The target is a four helix bundle protein from Bacteroidota.

Target sequence, which may be one domain of the protein: MYTYNFEKLEIWQLSKNLTVMIYNTTKDFPDSEKFGITNQLRRAAVSIPTNIAEGVNKTSEKERSRYLQIAYGSSMEVISLLLISNELNYIYSEDLEKCRIIINEISNKINAYNRKLNTHSKS

Starting nanobody, numbered sequentially along the chain: QVQLQESGGGLVQAGGSLRLSCATSTHLSSLFAVAWFRQAPGKEREFVAVLDFVVDFTDYANSVKNRFTISRDNAKNTVYLQMNSLKPEDTAVYYCAADLSDLGGSSALGEINWGQGTQVTVSS

This is the structural model for those sequences.
Amino acid sequence: MYTYNFEKLEIWQLSKNLTVMIYNTTKDFPDSEKFGITNQLRRAAVSIPTNIAEGVNKTSEKERSRYLQIAYGSSMEVISLLLISNELNYIYSEDLEKCRIIINEISNKINAYNRKLNTHSKS
Amino acid sequence: QVQLQESGGGLVQAGGSLRLSCATSTHLSSLFAVAWFRQAPGKEREFVAVLDFVVDFTDYANSVKNRFTISRDNAKNTVYLQMNSLKPEDTAVYYCAADLSDLGGSSALGEINWGQGTQVTVSS
Repeated sequence: MYTYNFEKLEIWQLSKNLTVMIYNTTKDFPDSEKFGITNQLRRAAVSIPTNIAEGVNKTSEKERSRYLQIAYGSSMEVISLLLISNELNYIYSEDLEKCRIIINEISNKINAYNRKLNTHSKS
Repeated sequence: QVQLQESGGGLVQAGGSLRLSCATSTHLSSLFAVAWFRQAPGKEREFVAVLDFVVDFTDYANSVKNRFTISRDNAKNTVYLQMNSLKPEDTAVYYCAADLSDLGGSSALGEINWGQGTQVTVSS
């Protein structure tokens, strides 16, 4: 059985786990949000592992960094929407904090990777 | 812009069945999700069902759960709503809607495109 290289990356595994948590957490959001904040959260969450997987397959450091920047932005969108969802009483603070921990780890790993790319690529 | 066209509506007796189709002008793999909504005269538009193409997630409004099934045919770029055990309260104009989001991570809100609707009338 073939395992793609991105499956071996901790950052991808974390982002996959976050995505599953977002789908489960938003299950009980009101029907009025199914194409509102629920849809936005799920789309932003899926964007993280998708862009990590796409980026690691690029041969250009500029393109890899671009995809990782998109993943970083999506992680910020997820936490922003979760904070709003908590204010709207759609999720409990316990679930928010579980996601926050994972998002913080993802964003820190992206920042570390981007620092290495900027050190090696001066264009 | 993605075009959506509903079809399959009509008049049906209570207890009967209909299958609605939502044909899209693009591959379903380029969409994030398709949902069905309905609007009865004088009422607000309400959620019916959703199909997410990334993880094949489906969800339903409580009022239609176990009676309606959302599905897809990728080769025909079409999403279906199978409606069984129809009741007079299911009478409405049914709309499909597509989330056209580019998964490229833009913070801009995804564009939702709506079809024109198809009338479903359930007689008692």

All structures and binding changes described here are computed from predicted interfaces, and none is measured.

## Variant 1: D99M

Given D99M in CDR3, the binder will likely bind the target far better. The aspartate lies against target F35, hydrogen-bonds to N39 and forms a salt bridge with R43. Methionine gives up the polar bonds but fits against all of these residues and Q40. Binder D102 now pairs with R43, while a few other contacts lapse, including the hydrogen bond from binder S101 to R43. The site appears to prefer a flexible nonpolar side chain, with the charge supplied nearby. This variant becomes the parent.

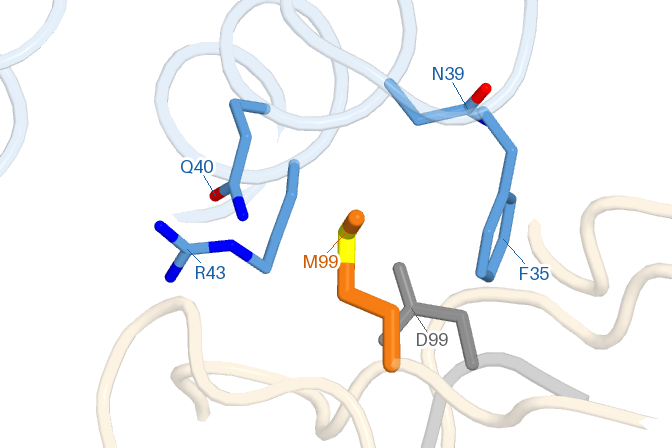
D99M among target F35, N39, Q40 and R43, with the old side chain in gray, the new one in orange and target residues in blue. These views use one predicted model apiece and draw its polar contacts as dashes; the text counts only contacts that most of the models share.

## Variant 2: G110E

With G110E in CDR3, predicted binding is diminished. The glycine backbone hydrogen-bonds to target Q40. Glutamate loses that bond and forms a salt bridge with target R43, but also approaches the like charge of target E77. The lost bond and the repulsion may together outweigh the new pairing, and the parent is retained.

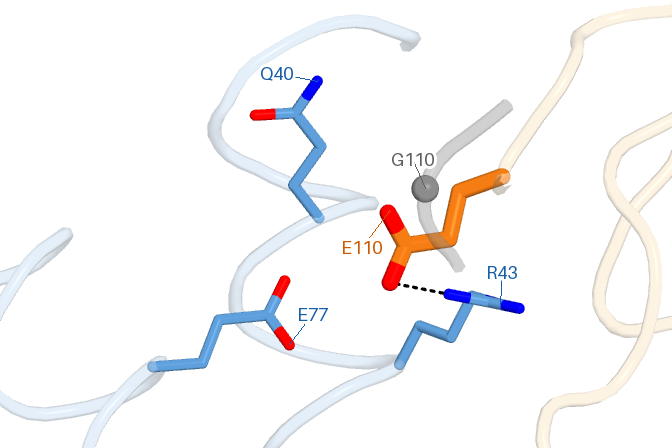
G110E with target Q40, R43 and E77.

## Variant 3: G110R

For this binder, G110R is predicted to hinder binding. Arginine only grazes target Q40, and the backbone hydrogen bond again disappears. Since both charges fare worse than glycine, the likelier common cause is that a long side chain disturbs the backbone's approach to Q40. Glycine stays.

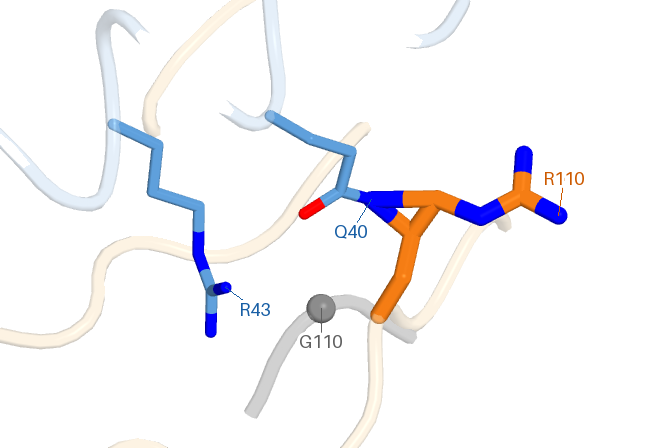
G110R with target Q40 and R43.

## Variant 4: V54P

If CDR2 receives V54P, the binder will likely bind about as well as the parent. Proline rests against target V46 just as valine does, although binder L103 loses touch with target E54. Either compact nonpolar residue seems adequate here, and the change is not carried forward.

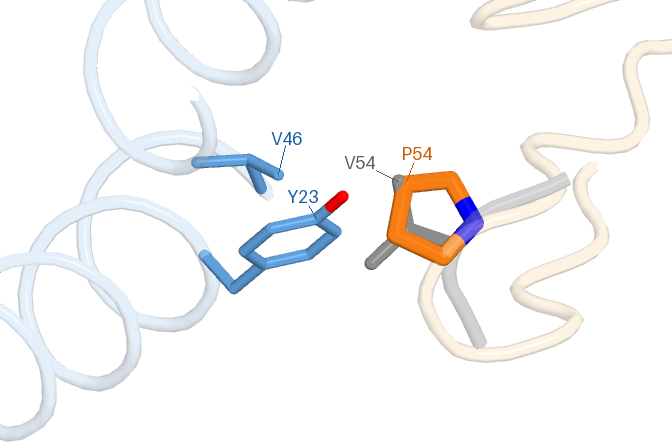
V54P with target Y23 and V46.

## Variant 5: F57V

In the F57V variant, also in CDR2, modelled binding is essentially preserved. The phenylalanine ring lies against target R42, whereas valine only brushes R42 and Y23. Elsewhere, binder L103 gains contact with target N51. The ring apparently contributes little that cannot be spared, but removing it brings no advantage, so the parent stands.

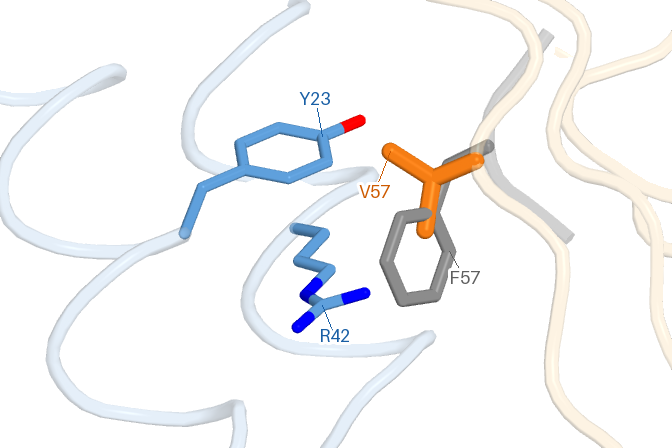
F57V with target Y23 and R42.

## Variant 6: L103W

The CDR3 change L103W is predicted to help binding. In the parent, leucine contacts target E54; tryptophan instead covers target V46, S47 and T50. The backbone of binder G104 exchanges its hydrogen bonds with target N51 and R66 for one with E54, and binder D102 loses its packing against S47. The broad indole ring plausibly suits this stretch of helix, where short side chains leave room to bury surface. This variant is the new parent.

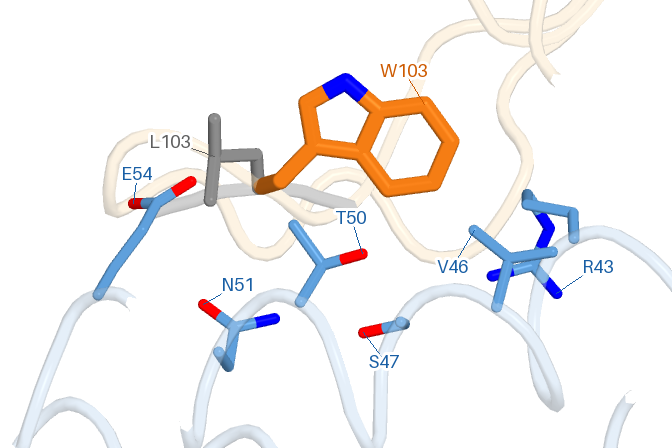
L103W with target R43, V46, S47, T50, N51 and E54.

## Variant 7: S101A

With S101A added to CDR3, the binder is expected to bind better. The serine has already lost its hydrogen bond to target R43 with D99M, and neither it nor alanine holds a steady contact with the target. The contacts therefore do not explain the gain, though an effect on loop shape is possible. The parent now carries D99M, S101A and L103W.

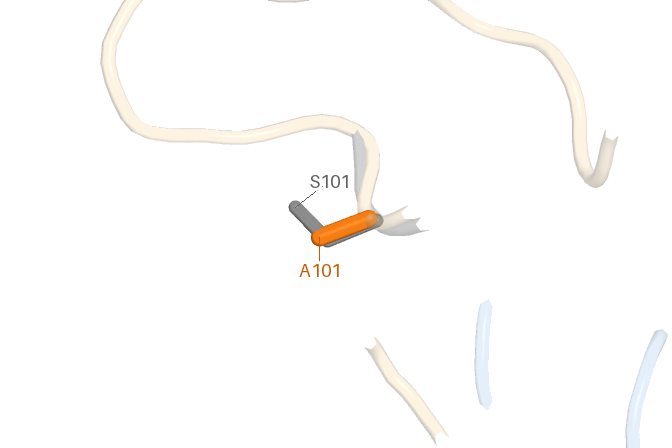
S101A, with no target residue near enough to be drawn.

## Variant 8: S107R

S107R, further along CDR3, leaves computed binding about the same. Serine has no lasting contact, while arginine reaches target G73 and hydrogen-bonds to its backbone. The backbone of binder G105 also gains a bond to target R66, but binder D102 no longer packs against R43. These gains and losses may cancel, and the change is not adopted.

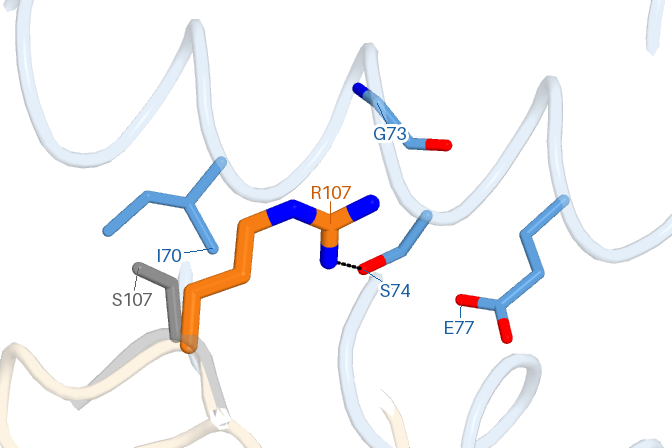
S107R with target I70, G73, S74 and E77.

## Variant 9: M99Q

M99Q is predicted to hinder binding severely. Glutamine keeps contact with target R43 and hydrogen-bonds to N39, but lacks methionine's contacts with F35 and Q40. Although the backbone of binder L100 gains a bond to R43, binder F47 parts from target F35, and the backbone bonds from binder Y60 to target K34 and from D102 to target S47 are lost.

Glutamine is close to methionine in size, which points to polarity as the problem. Both aspartate and glutamine bond to N39, yet both fall far short of the nonpolar side chain. The parent keeps M99.

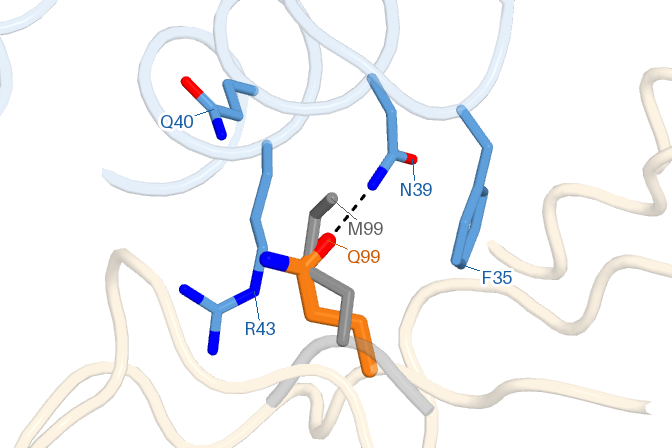
M99Q with target F35, N39, Q40 and R43.

## Variant 10: F32G

Given F32G in CDR1, the binder will likely bind far worse. The phenylalanine sits against target N39, R42 and R43, where its ring can bury the flat or aliphatic parts of these polar side chains. With glycine, no reliable placement on the target is found, so new contacts cannot be described. The ring may be an anchor for the interface, and it is retained.

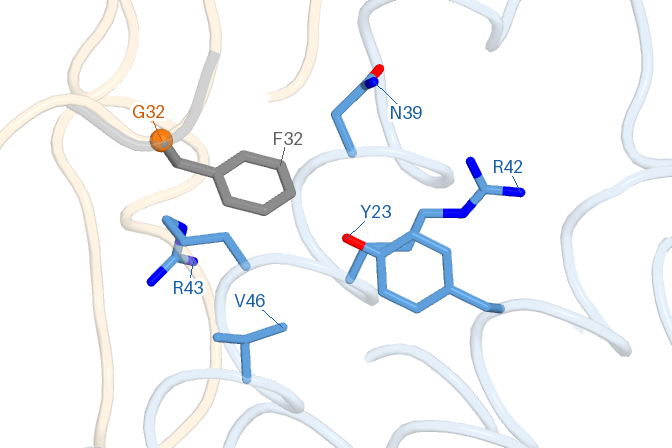
F32G, with the variant overlaid on the parent's pose beside target Y23, N39, R42, R43 and V46.

## Variant 11: D52S

With D52S in CDR2, predicted binding is greatly diminished. Aspartate both touches target Y23 and hydrogen-bonds to it, while the shorter serine makes only glancing contact with Y23 and N39. Binder V55 also loses Y23, and binder F47 loses target F35. The carboxylate probably provides the reach and accepting strength needed to hold the tyrosine, steadying neighbouring contacts as well. D52 stays.

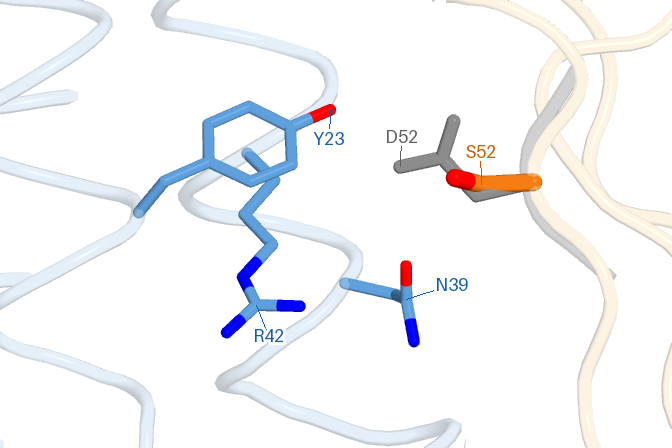
D52S with target Y23, N39 and R42.

## Variant 12: I112W

For this binder, I112W in CDR3 is expected to hinder binding greatly. Isoleucine is one of the nonpolar residues enclosing target F35, and with tryptophan in its place the position of the binder becomes uncertain. The bulk that helps at position 103 probably overfills this more enclosed site. The parent is unchanged.

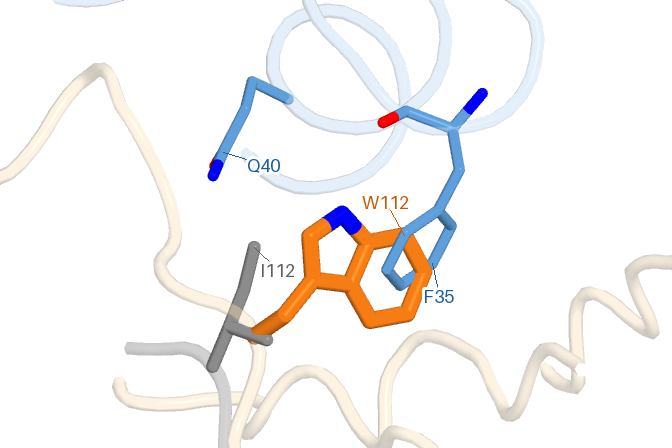
I112W, with the variant overlaid on the parent's pose beside target F35 and Q40.

## Variant 13: G104D

If CDR3 receives G104D, binding will likely be much weaker. The glycine backbone hydrogen-bonds to target E54, whereas aspartate merely skims target R66 and I70. Binder D102 also loses its packing and salt bridge with R43 and its backbone bond to S47. The loop may need a conformation that glycine adopts more easily, or the added acid may be repelled by target E54; this variant cannot separate the two explanations. G104 is kept.

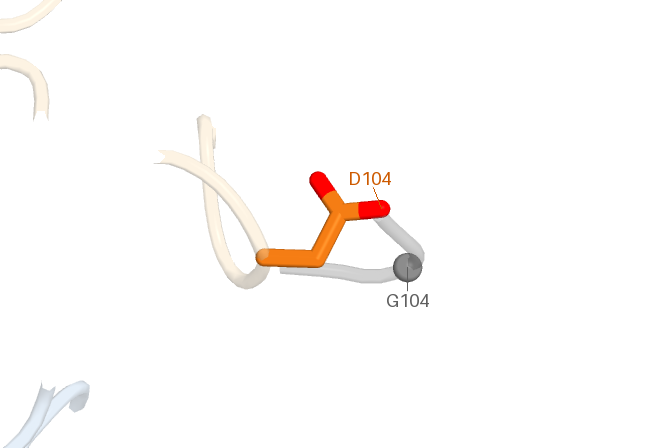
G104D, with the parent overlaid on the variant's pose and no target residue near enough to be drawn.

## Variant 14: F32K

In the F32K variant, modelled binding falls sharply. The ring's contacts with target N39, R42 and R43 give way to a complex with no dependable arrangement. A positive charge beside the arginines is likely unwelcome, but uncharged glycine also fares badly, so loss of the ring may be reason enough. The parent stands.

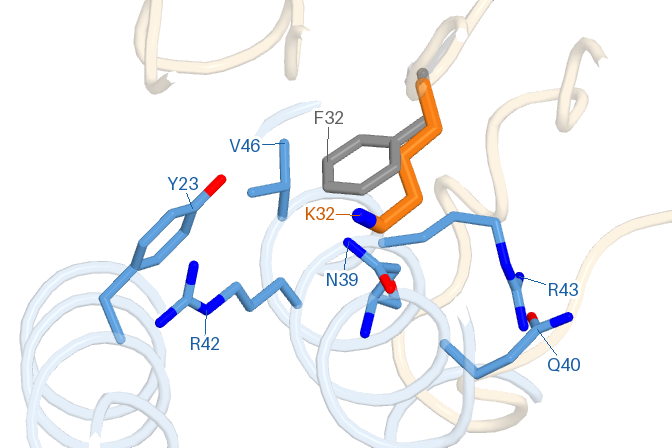
F32K, with the variant overlaid on the parent's pose beside target Y23, N39, Q40, R42, R43 and V46.

## Variant 15: F32T

F32T is predicted to hinder binding severely, and it too yields no trustworthy binding geometry. Threonine could in principle hydrogen-bond to target N39, R42 or R43, but is probably too short to span them as phenylalanine does. Polar neighbours do not necessarily call for a polar partner, and F32 remains.

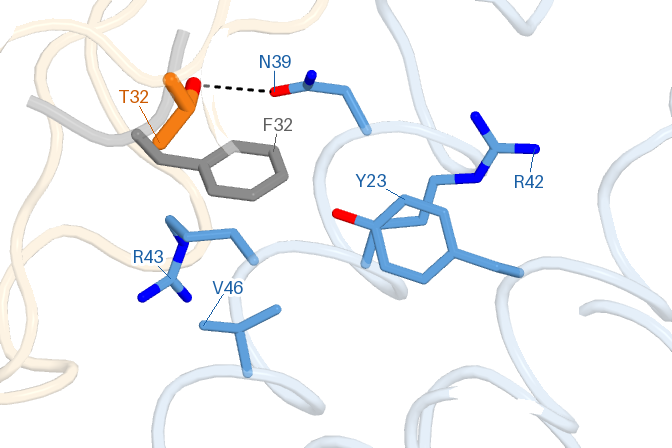
F32T with target Y23, N39, R42, R43 and V46.

## Variant 16: A35Y

With A35Y in CDR1, the binder is expected to bind far worse. The alanine's methyl group contacts target F35, and the tyrosine variant cannot be placed on the target with confidence. Alanine's small size probably leaves the space that the target ring occupies, which a tyrosine would compete for. The change is set aside.

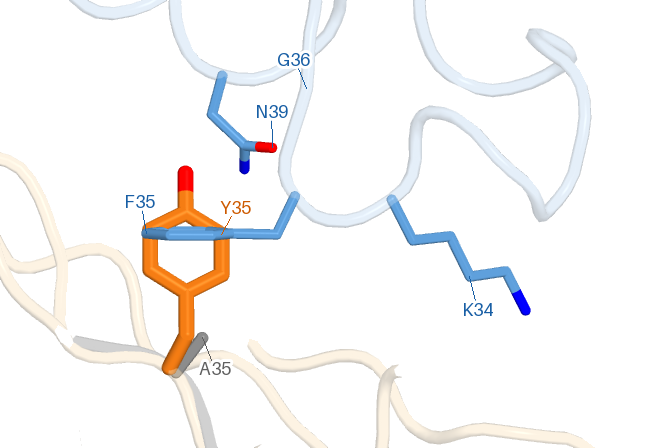
A35Y, with the variant overlaid on the parent's pose beside target K34, F35, G36 and N39.

## Variant 17: F32L

With F32L, computed binding is greatly diminished. Leucine keeps the nonpolar character of the residue facing target N39, R42 and R43, yet gives no well-defined complex. Taken with glycine, lysine and threonine, it suggests that hydrophobicity alone is insufficient and that the site needs a broad, flat ring, perhaps for cation–π interaction with the arginines. The parent keeps F32.

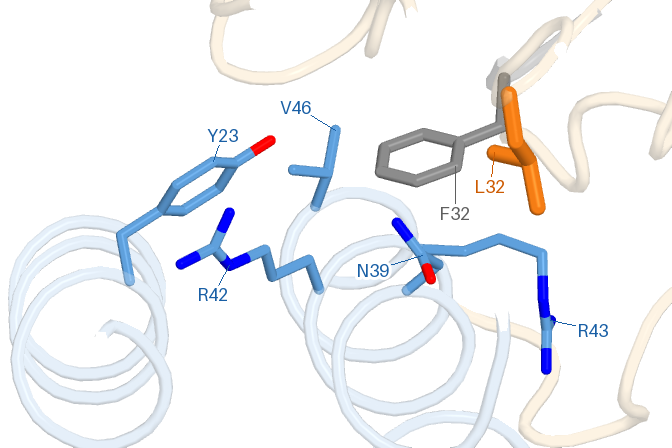
F32L, with the variant overlaid on the parent's pose beside target Y23, N39, R42, R43 and V46.

## The resulting design

The best design is variant 7, which combines D99M, S101A and L103W, all in CDR3. Its interface is modelled with confidence, and it is predicted to bind far better than the starting nanobody.

Its sequence is: QVQLQESGGGLVQAGGSLRLSCATSTHLSSLFAVAWFRQAPGKEREFVAVLDFVVDFTDYANSVKNRFTISRDNAKNTVYLQMNSLKPEDTAVYYCAAMLADWGGSSALGEINWGQGTQVTVSS

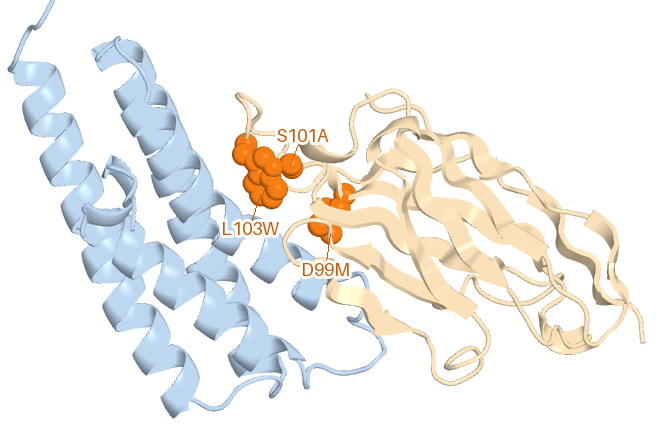
The final complex, with the target in pale blue, the binder in pale orange and the side chains that differ from the start as orange spheres.

## What the target asks of a binder

The predictions favor a close-fitting nonpolar pocket for target F35, which projects from a loop into binder A35, F37, F47, V50, M99 and I112. Position 35 of the binder appears to need a small residue, 112 a moderate aliphatic one, and 99 a flexible nonpolar one that also reaches target N39, Q40 and R43. Along the target helix, they favor aromatic surfaces: phenylalanine at binder position 32 against N39, R42 and R43, and tryptophan at 103 over V46, S47 and T50.

Polar contacts complete the modelled interface. Binder D52 holds target Y23, and glycines at 104 and 110 make backbone bonds to target E54 and Q40. Binder D59 and D102 pair with target K34 and R43, respectively, although neither is tested directly. Alanine is preferred to serine at 101 for reasons the contacts leave open, while positions 54, 57 and 107 tolerate the single change tried at each.

The predictions argue against removing the ring at 32, crowding the pocket with large aromatics at 35 or 112, placing a polar residue at 99, shortening D52 to serine, or putting charged side chains in place of G104 or G110. An added hydrogen bond or salt bridge is not enough to improve predicted binding when it comes at the expense of the existing fit.